# Minibinder variants against a Caudoviricetes capsid protein

The target was a capsid protein from an unclassified member of the Caudoviricetes.

Target sequence: MAEVEDVVAGAPVIVTFLAGADIEAGQVVGYDVSASPDDMTVAPALQDGYDTIPVGVAVDSVAEDDPVPVAIPPSIVRVRASSNVTAGQLVQLNESDAGQVEPYNSGDNTWALGQALEDITADSTGRVRLLLTK

Starting binder: SEEERREALRIIIIALNVAAKVMKSEEDAERLRRLANELKGMSFEEAKERLRQEAREFPAFSDEIERLIEAAEVGRKELIDAAQELVAEAMRQH

Backbone model:
Amino acid sequence: MAEVEDVVAGAPVIVTFLAGADIEAGQVVGYDVSASPDDMTVAPALQDGYDTIPVGVAVDSVAEDDPVPVAIPPSIVRVRASSNVTAGQLVQLNESDAGQVEPYNSGDNTWALGQALEDITADSTGRVRLLLTK
Amino acid sequence: SEEERREALRIIIIALNVAAKVMKSEEDAERLRRLANELKGMSFEEAKERLRQEAREFPAFSDEIERLIEAAEVGRKELIDAAQELVAEAMRQH
């Protein structure tokens, strides 16, 4: 069985946050810096450029106020896409559909969240290796 | 302005708490949370001095903390970028 070593891209790194909104599995979540410092809640994130610290991707669907397990770098996790993504592309947050990614555009002056490991059709999920790089 | 300084300090406190939440070292996480709590009662100028002291005493995050201080003097966008860098570094630390 000479399969190339399927290197597990590392065990997933999961951190539990409190949900500040309803969250669906595969959504990118972040901390809204306009929120109170005493509330450590996350919500589906948008590329607003100036109000969000993205932390990772929810691996379960949860209701507001429930704990939400979040995969953080360097995890590989299924992520929701708002646009078609091609395998190998870096991804960034989109501006319209909270928690979803689109192909990275260096001209948008935003963070790359990860790299797609497969083609991802718009409005579906696919495997992304999480980063956080600019 | 005073409002901008209050917001800058608030964003720094958030960044420290988020970094503490995502890092693997519980000892370092507690250190960052303690720092965040200390800053809550300070003026902006007091907080900058405390952060400079922490940067000298906490080499693992000294660059990121100093960048927070510098960015807070520049503007909100720069401060959010610095906060994101601190959180990213916290995720990389073991």

Every structure and effect reported here came from computational prediction, not measurement.

## The target's Tyr50, Val33 and Phe17 patches

There was reason to expect that mutating isoleucine 80 to valine, in binder helix 5, made binding stronger. Ile80 had rested against the target's Val33 and Tyr50, while valine, one carbon shorter, touched only Tyr50. Losing a contact did not explain the gain, although the smaller side chain may have let the helix settle more comfortably. This variant became the parent.

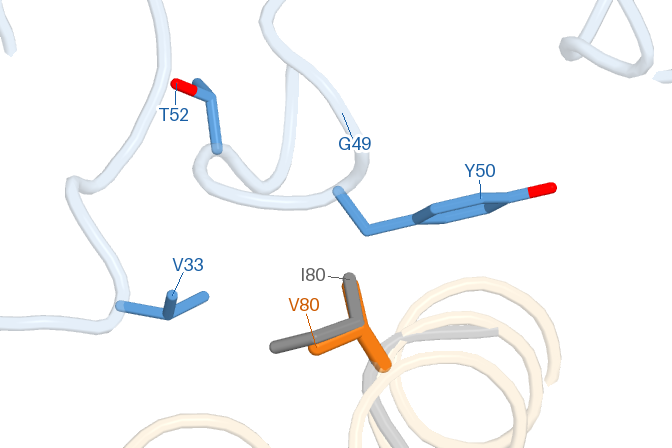
Binder isoleucine 80 (gray, the old side chain) to valine (orange, the new one), with target residues including Val33 and Tyr50 in blue. In every panel, a dashed line is a polar contact in that particular model; the description keeps to bonds found in a majority of the models.

The model suggested that combining isoleucine 14 to glutamate, arginine 76 to glutamate and glutamate 85 to arginine greatly hindered recognition of the target. The variant could not be placed on the target with confidence, so there were no new contacts to read. In the parent, Ile14 of helix 1 lay against target Val33 and Pro37, while in helix 5 Arg76 formed a salt bridge with target Asp51 and Glu85 leaned on target Trp111. A charge on a nonpolar patch and an acid facing another acid were both plausible causes, but no single mutation could be blamed.

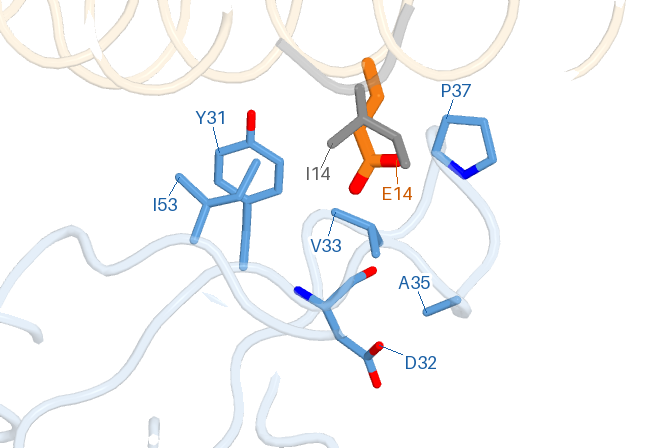
Isoleucine 14 to glutamate, with target Tyr31, Val33 and Pro37.

With lysine 21 to histidine, in helix 1, predicted binding went up sharply. Lys21 had contacted target Val15 and Phe17 and hydrogen-bonded to the backbone of Thr16. Histidine preserved all of this and also reached target Met40, which binder Asn17 stopped touching. A compact, mostly uncharged ring probably suited these nonpolar neighbors better than a flexible cation, while still supplying the hydrogen bond. The parent now carried Val80 and His21.

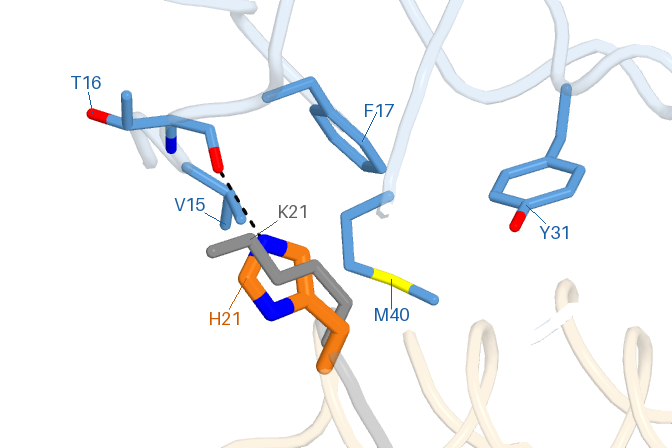
Lysine 21 to histidine, with target Val15, Thr16, Phe17 and Met40.

## Around the target's Trp111, Tyr31 and Ile53

The variant with alanine 88 to valine, in helix 5, gave a loss in predicted affinity. Both side chains touched target Trp111, so the extra methyl groups found no new partner, and binder Arg76 lost its hydrogen bond to the backbone of target Tyr50. A branched side chain may have held the helix slightly off the surface. Ala88 was kept.

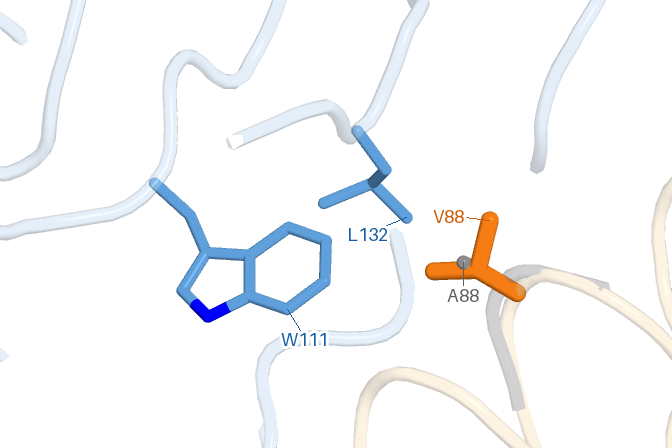
Alanine 88 to valine, with target Trp111 and Leu132.

Valine 18 to phenylalanine, in helix 1, was expected to make binding much weaker. Val18 had touched only target Tyr31, whereas the ring also reached Phe17, Met40, Val42 and Val55. Elsewhere, however, binder Ala83 came away from target Ile53, and binder His94 from target Val13. The ring seemed to gain its contacts by wedging the partners apart, and it was not kept.

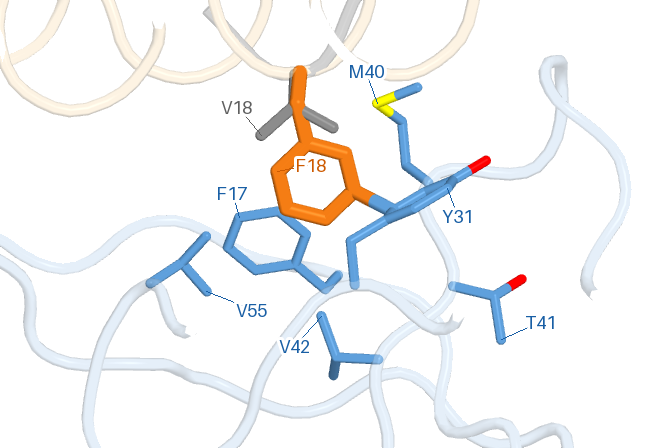
Valine 18 to phenylalanine, with target Phe17, Tyr31, Met40, Val42 and Val55.

The model suggested that valine 18 to tyrosine also badly impaired recognition. Tyrosine contacted target Phe17, Tyr31 and Met40 and hydrogen-bonded to the backbone of Thr41. New hydrogen bonds linked binder Arg10 to the target Ser34 backbone and binder Gln84 to target Trp111. Yet the Ala83 and His94 contacts vanished again, and binder Val87 shifted from target Ile53 to Tyr31. Together, the two aromatic variants implied that this site had too little room for a ring, so Val18 stayed.

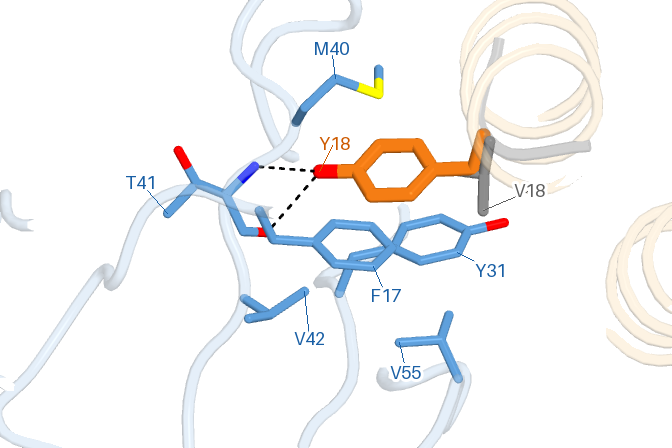
Valine 18 to tyrosine, with target Phe17, Tyr31, Met40 and Thr41.

Predicted binding stayed about level with glutamate 85 to phenylalanine, in helix 5. Glu85 had leaned on target Trp111, and phenylalanine did the same while also touching target Lys134. Such different side chains performing alike suggested that neither the charge nor the extra nonpolar surface mattered much here. The parent was unchanged.

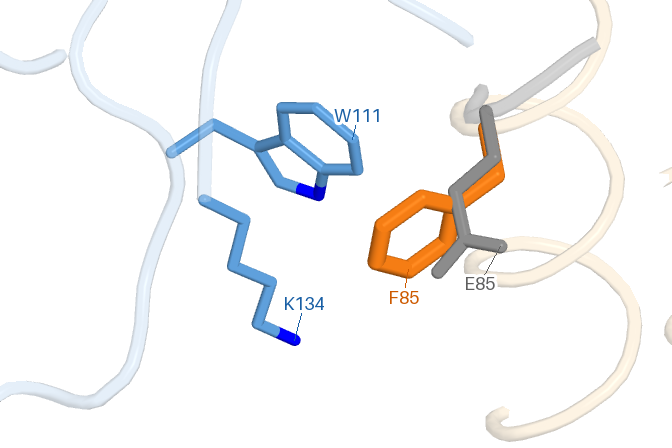
Glutamate 85 to phenylalanine, with target Trp111 and Lys134.

Valine 87 to tyrosine, also in helix 5, brought a large loss in predicted affinity. Val87 had sat against target Ile53. Tyrosine instead reached target Val55 and Leu132 and hydrogen-bonded to the Val55 backbone, while binder Met91 lost Val55 and binder His94 lost target Val13. The ring probably intruded on space that Met91 had been using well, and it was discarded.

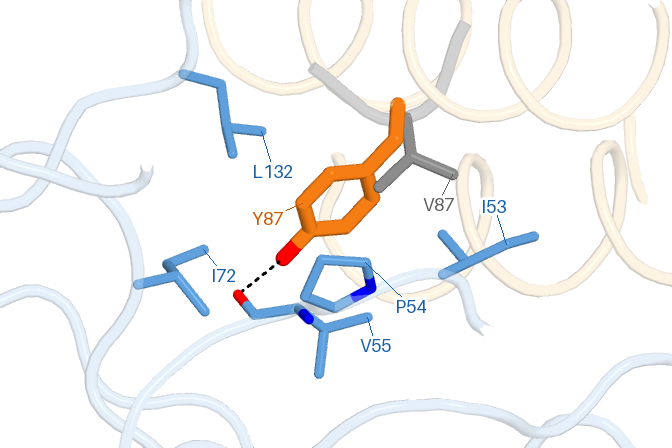
Valine 87 to tyrosine, with target Ile53, Val55 and Leu132.

## The target's Tyr50 and Pro37 loops

There was reason to expect that lysine 77 to arginine, in helix 5, left binding neither stronger nor weaker. Each of these long, positive side chains lay against target Tyr50, and the guanidinium group found no additional partner. The parent kept its lysine.

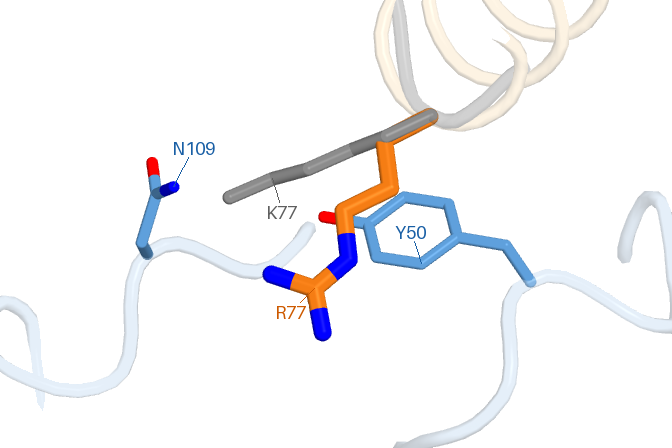
Lysine 77 to arginine, with target Tyr50 and Asn109.

According to the model, combining isoleucine 13 to glutamine, arginine 76 to lysine and lysine 77 to glutamate enhanced recognition. In helix 1, Gln13 touched target Pro37 as isoleucine had. Lys76 retained the salt bridge to target Asp51 and rested on Tyr50 instead of hydrogen-bonding to its backbone. Glu77 still lay against Tyr50 despite the charge reversal, while binder Ala83 and Val87 both lost target Ile53. These contacts offered no clear reason for the gain, and no mutation could be credited alone. All three joined Val80 and His21 in the parent.

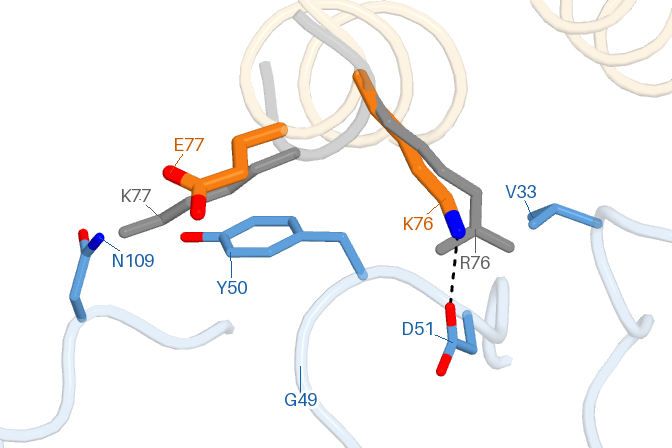
Arginine 76 to lysine and lysine 77 to glutamate, with target Tyr50 and Asp51.

With isoleucine 14 to methionine, predicted binding went down. Both residues contacted target Tyr31, Val33 and Pro37. Binder Glu77 gained a hydrogen bond to target Tyr50, but two helix 1 contacts disappeared: binder Ile11 with target Val33, and binder Val22 with target Phe17. The longer, unbranched side chain may have seated the helix less snugly. Ile14 was retained.

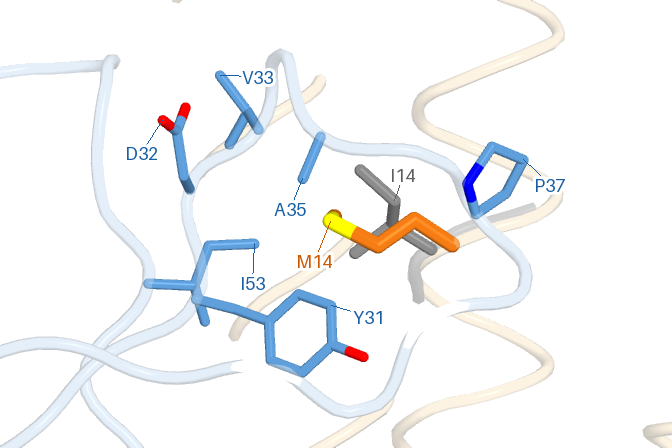
Isoleucine 14 to methionine, with target Tyr31, Val33 and Pro37.

## The target's Ile72, Asp38 and Trp111 regions

Methionine 91 to leucine, in helix 5, resulted in a loss of predicted affinity. Met91 had spanned a hydrophobic patch formed by target Val55, Ile72, Pro73 and Leu132. Leucine reached only Ile72 and Pro73, and a new contact between binder His94 and Ile72 did not compensate. Methionine's length and flexibility appeared to matter, so it stayed.

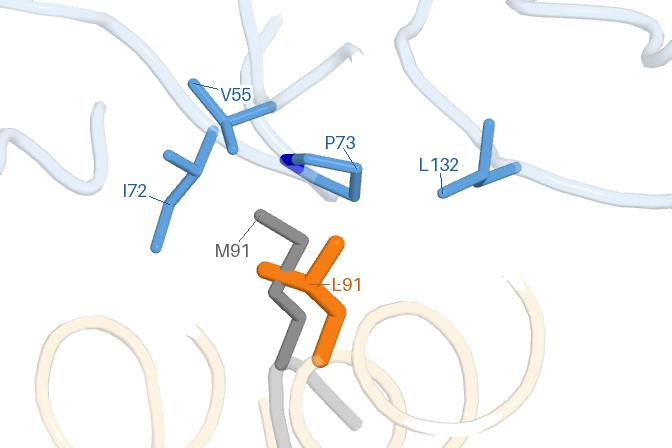
Methionine 91 to leucine, with target Val55, Ile72, Pro73 and Leu132.

A variant carrying asparagine 17 to leucine, lysine 40 to methionine and glutamate 77 to lysine was expected to bind much more weakly. Asn17, in helix 1, had hydrogen-bonded to the backbone of target Pro37, which leucine could only lean against. Lys40, in a binder loop, had formed a salt bridge with target Asp38, whereas methionine found no lasting partner. Lys77 stayed on target Tyr50 and added a hydrogen bond to it, but binder Val22 and His94 lost target Phe17 and Val13, respectively. Removing two polar links to one target loop was a plausible cause, though neither removal was tested alone. The parent stood.

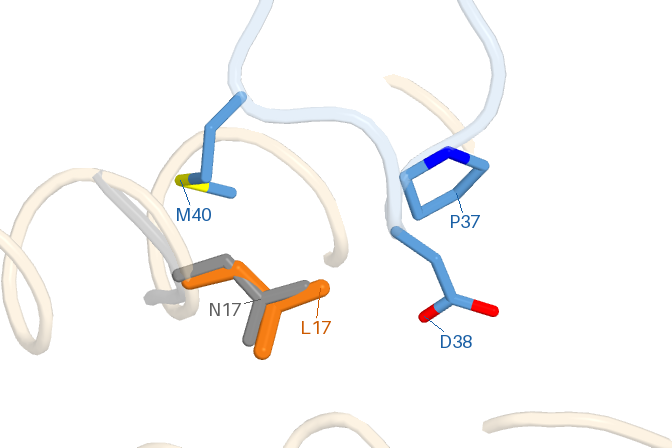
Asparagine 17 to leucine, with target Pro37, Asp38 and Met40.

The model suggested that methionine 91 to tyrosine hindered recognition. The ring kept contact with target Ile72, Pro73 and Leu132, but traded packing against Val55 for a hydrogen bond to its backbone. Binder Val22 also gained a contact with target Ile72. As with leucine, the nonpolar contact with Val55 was gone, suggesting that covering the whole patch mattered. Met91 remained.

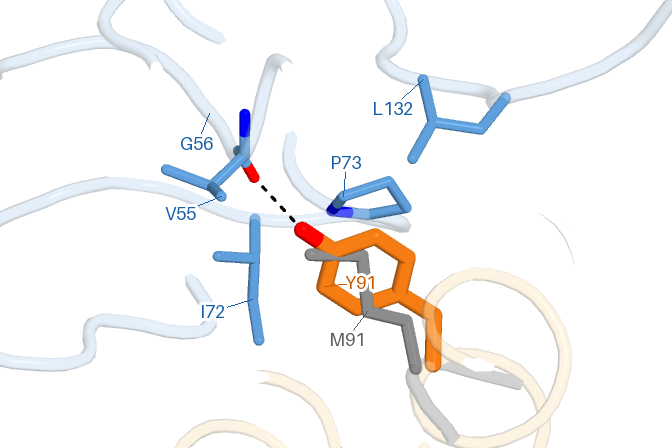
Methionine 91 to tyrosine, with target Val55, Ile72, Pro73 and Leu132.

When valine 22 to leucine, glutamate 77 to tyrosine and glutamine 84 to proline were combined, predicted binding fell steeply. Leu22, in helix 1, touched target Val15 instead of Phe17, and Tyr77 remained against target Tyr50. Pro84 kept glutamine's contact with target Trp111 and added Ile53. Despite some gains elsewhere, binder Lys76 lost its salt bridge to target Asp51, and binder His94 left target Val13. Proline lacks the amide hydrogen needed within a helix and may have distorted helix 5, although its effect was not isolated. None of the three was kept.

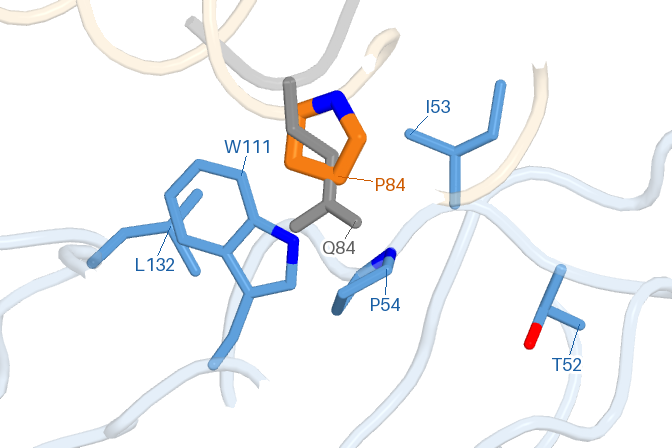
Glutamine 84 to proline, with target Ile53, Pro54 and Trp111.

The variant with lysine 40 to arginine came out roughly at parity in predicted affinity. Arginine preserved the salt bridge to target Asp38, and binder Val80 picked up a contact with target Val33. Either positive side chain seemed adequate, and the parent kept Lys40.

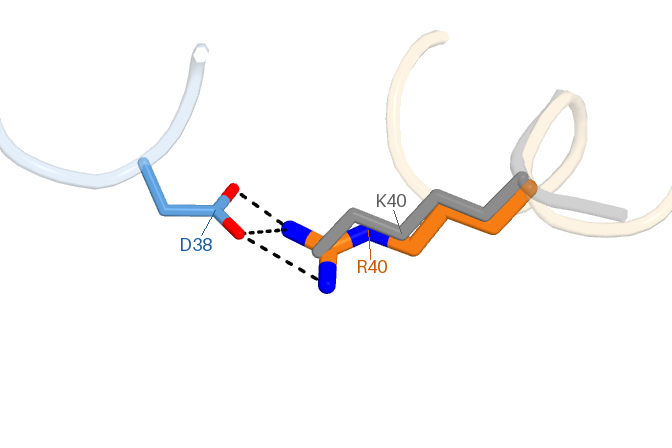
Lysine 40 to arginine, with target Asp38.

There was reason to expect weaker binding from lysine 40 to arginine together with glutamine 84 to lysine and alanine 88 to leucine. Arg40 again paired with target Asp38. Lys84 kept the contact with target Trp111, added Ile53 and hydrogen-bonded to the Gly49 backbone. Ala88 had touched target Trp111 and Leu132, but leucine touched only Leu132. Since Arg40 alone had been neutral, the helix 5 mutations were the likelier cause. Crowding at position 88 would fit the earlier valine result, but Lys84 could not be excluded. The variant was set aside.

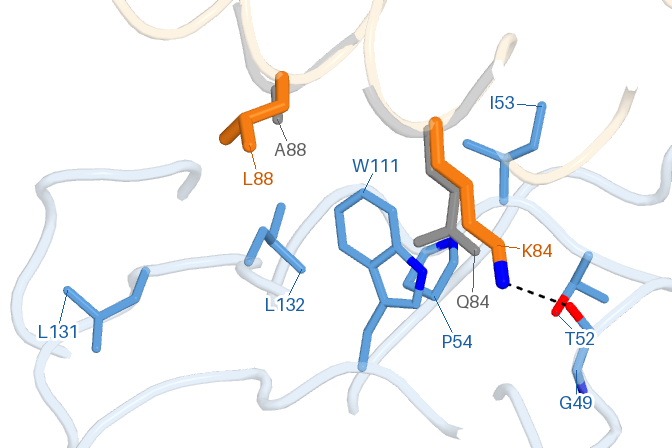
Glutamine 84 to lysine and alanine 88 to leucine, with target Gly49, Ile53, Trp111 and Leu132.

## The target's Val33 loop

The model suggested that arginine 10 to lysine, isoleucine 14 to leucine and arginine 92 to lysine together had little effect on recognition. Arg10, in helix 1, had hydrogen-bonded to the target Val33 backbone and touched Ser34, whereas lysine only grazed Pro37. Leu14 kept target Tyr31, Val33 and Pro37 and added Ala35. In helix 5, Arg92 had merely brushed target Leu132, and lysine held no stable contact. Binder Val80 gained target Val33 and Ile53. Gains and losses may have canceled, and the parent was retained.

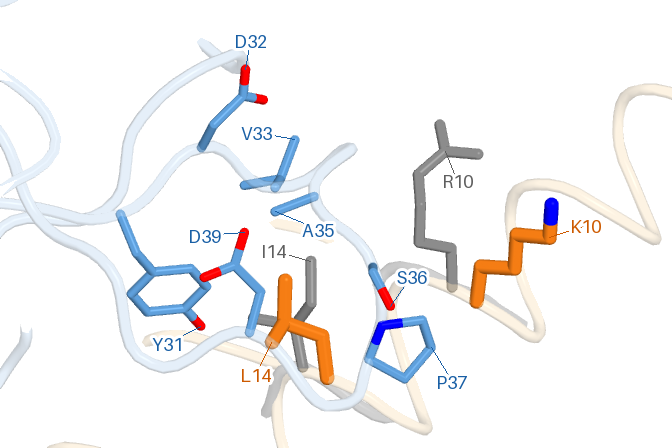
Isoleucine 14 to leucine and arginine 10 to lysine, with target Tyr31, Val33, Ala35 and Pro37.

## What the target wanted from a binder

The best design carried isoleucine 13 to glutamine, lysine 21 to histidine, arginine 76 to lysine, lysine 77 to glutamate and isoleucine 80 to valine. Its interface was modeled with confidence, and its predicted binding was far better than that of the starting design.

Final binder: SEEERREALRIIQIALNVAAHVMKSEEDAERLRRLANELKGMSFEEAKERLRQEAREFPAFSDEIERLIEAAEVGKEELVDAAQELVAEAMRQH

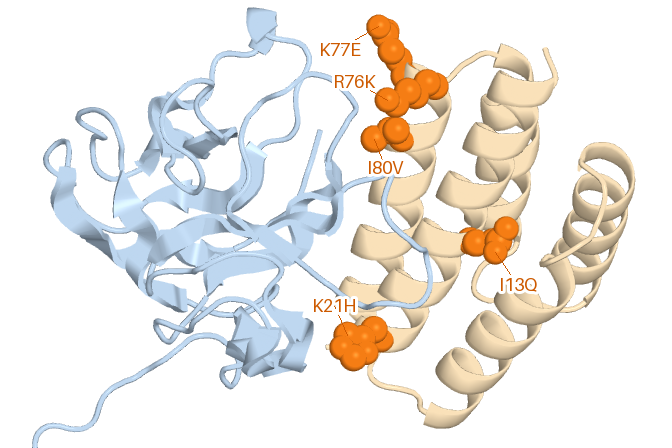
The final complex, with the target in pale blue, the binder in pale orange and the side chains that differed from the start as orange spheres.

On binder helix 1, the predictions favored histidine at position 21, bonded to the target Thr16 backbone amid Val15, Phe17 and Met40. They also favored a small valine at 18 against target Tyr31, and a branched hydrophobe at 14 across target Tyr31, Val33 and Pro37.

On helix 5, they favored valine at 80 beside target Tyr50, valine over tyrosine at 87, and alanine at 88 against target Trp111. Methionine was preferred at 91, where it covered target Val55, Ile72, Pro73 and Leu132. Positions 77 and 85 appeared more tolerant.

The best design also kept positive side chains at 40 and 76, opposite target Asp38 and Asp51, an aspartate at 81 paired with target Lys134, and Asn17 bonded to the target Pro37 backbone. None of these links was removed in isolation, so their individual importance remained uncertain.

The predictions argued against aromatic rings at 18, 87 and 91, methionine at 14, leucine at 91 and extra bulk at 88. Less directly, they also discouraged an acid at 14 or 76 and a proline within helix 5. New contacts were a poor guide by themselves, because larger side chains often gained them at the expense of the fit elsewhere.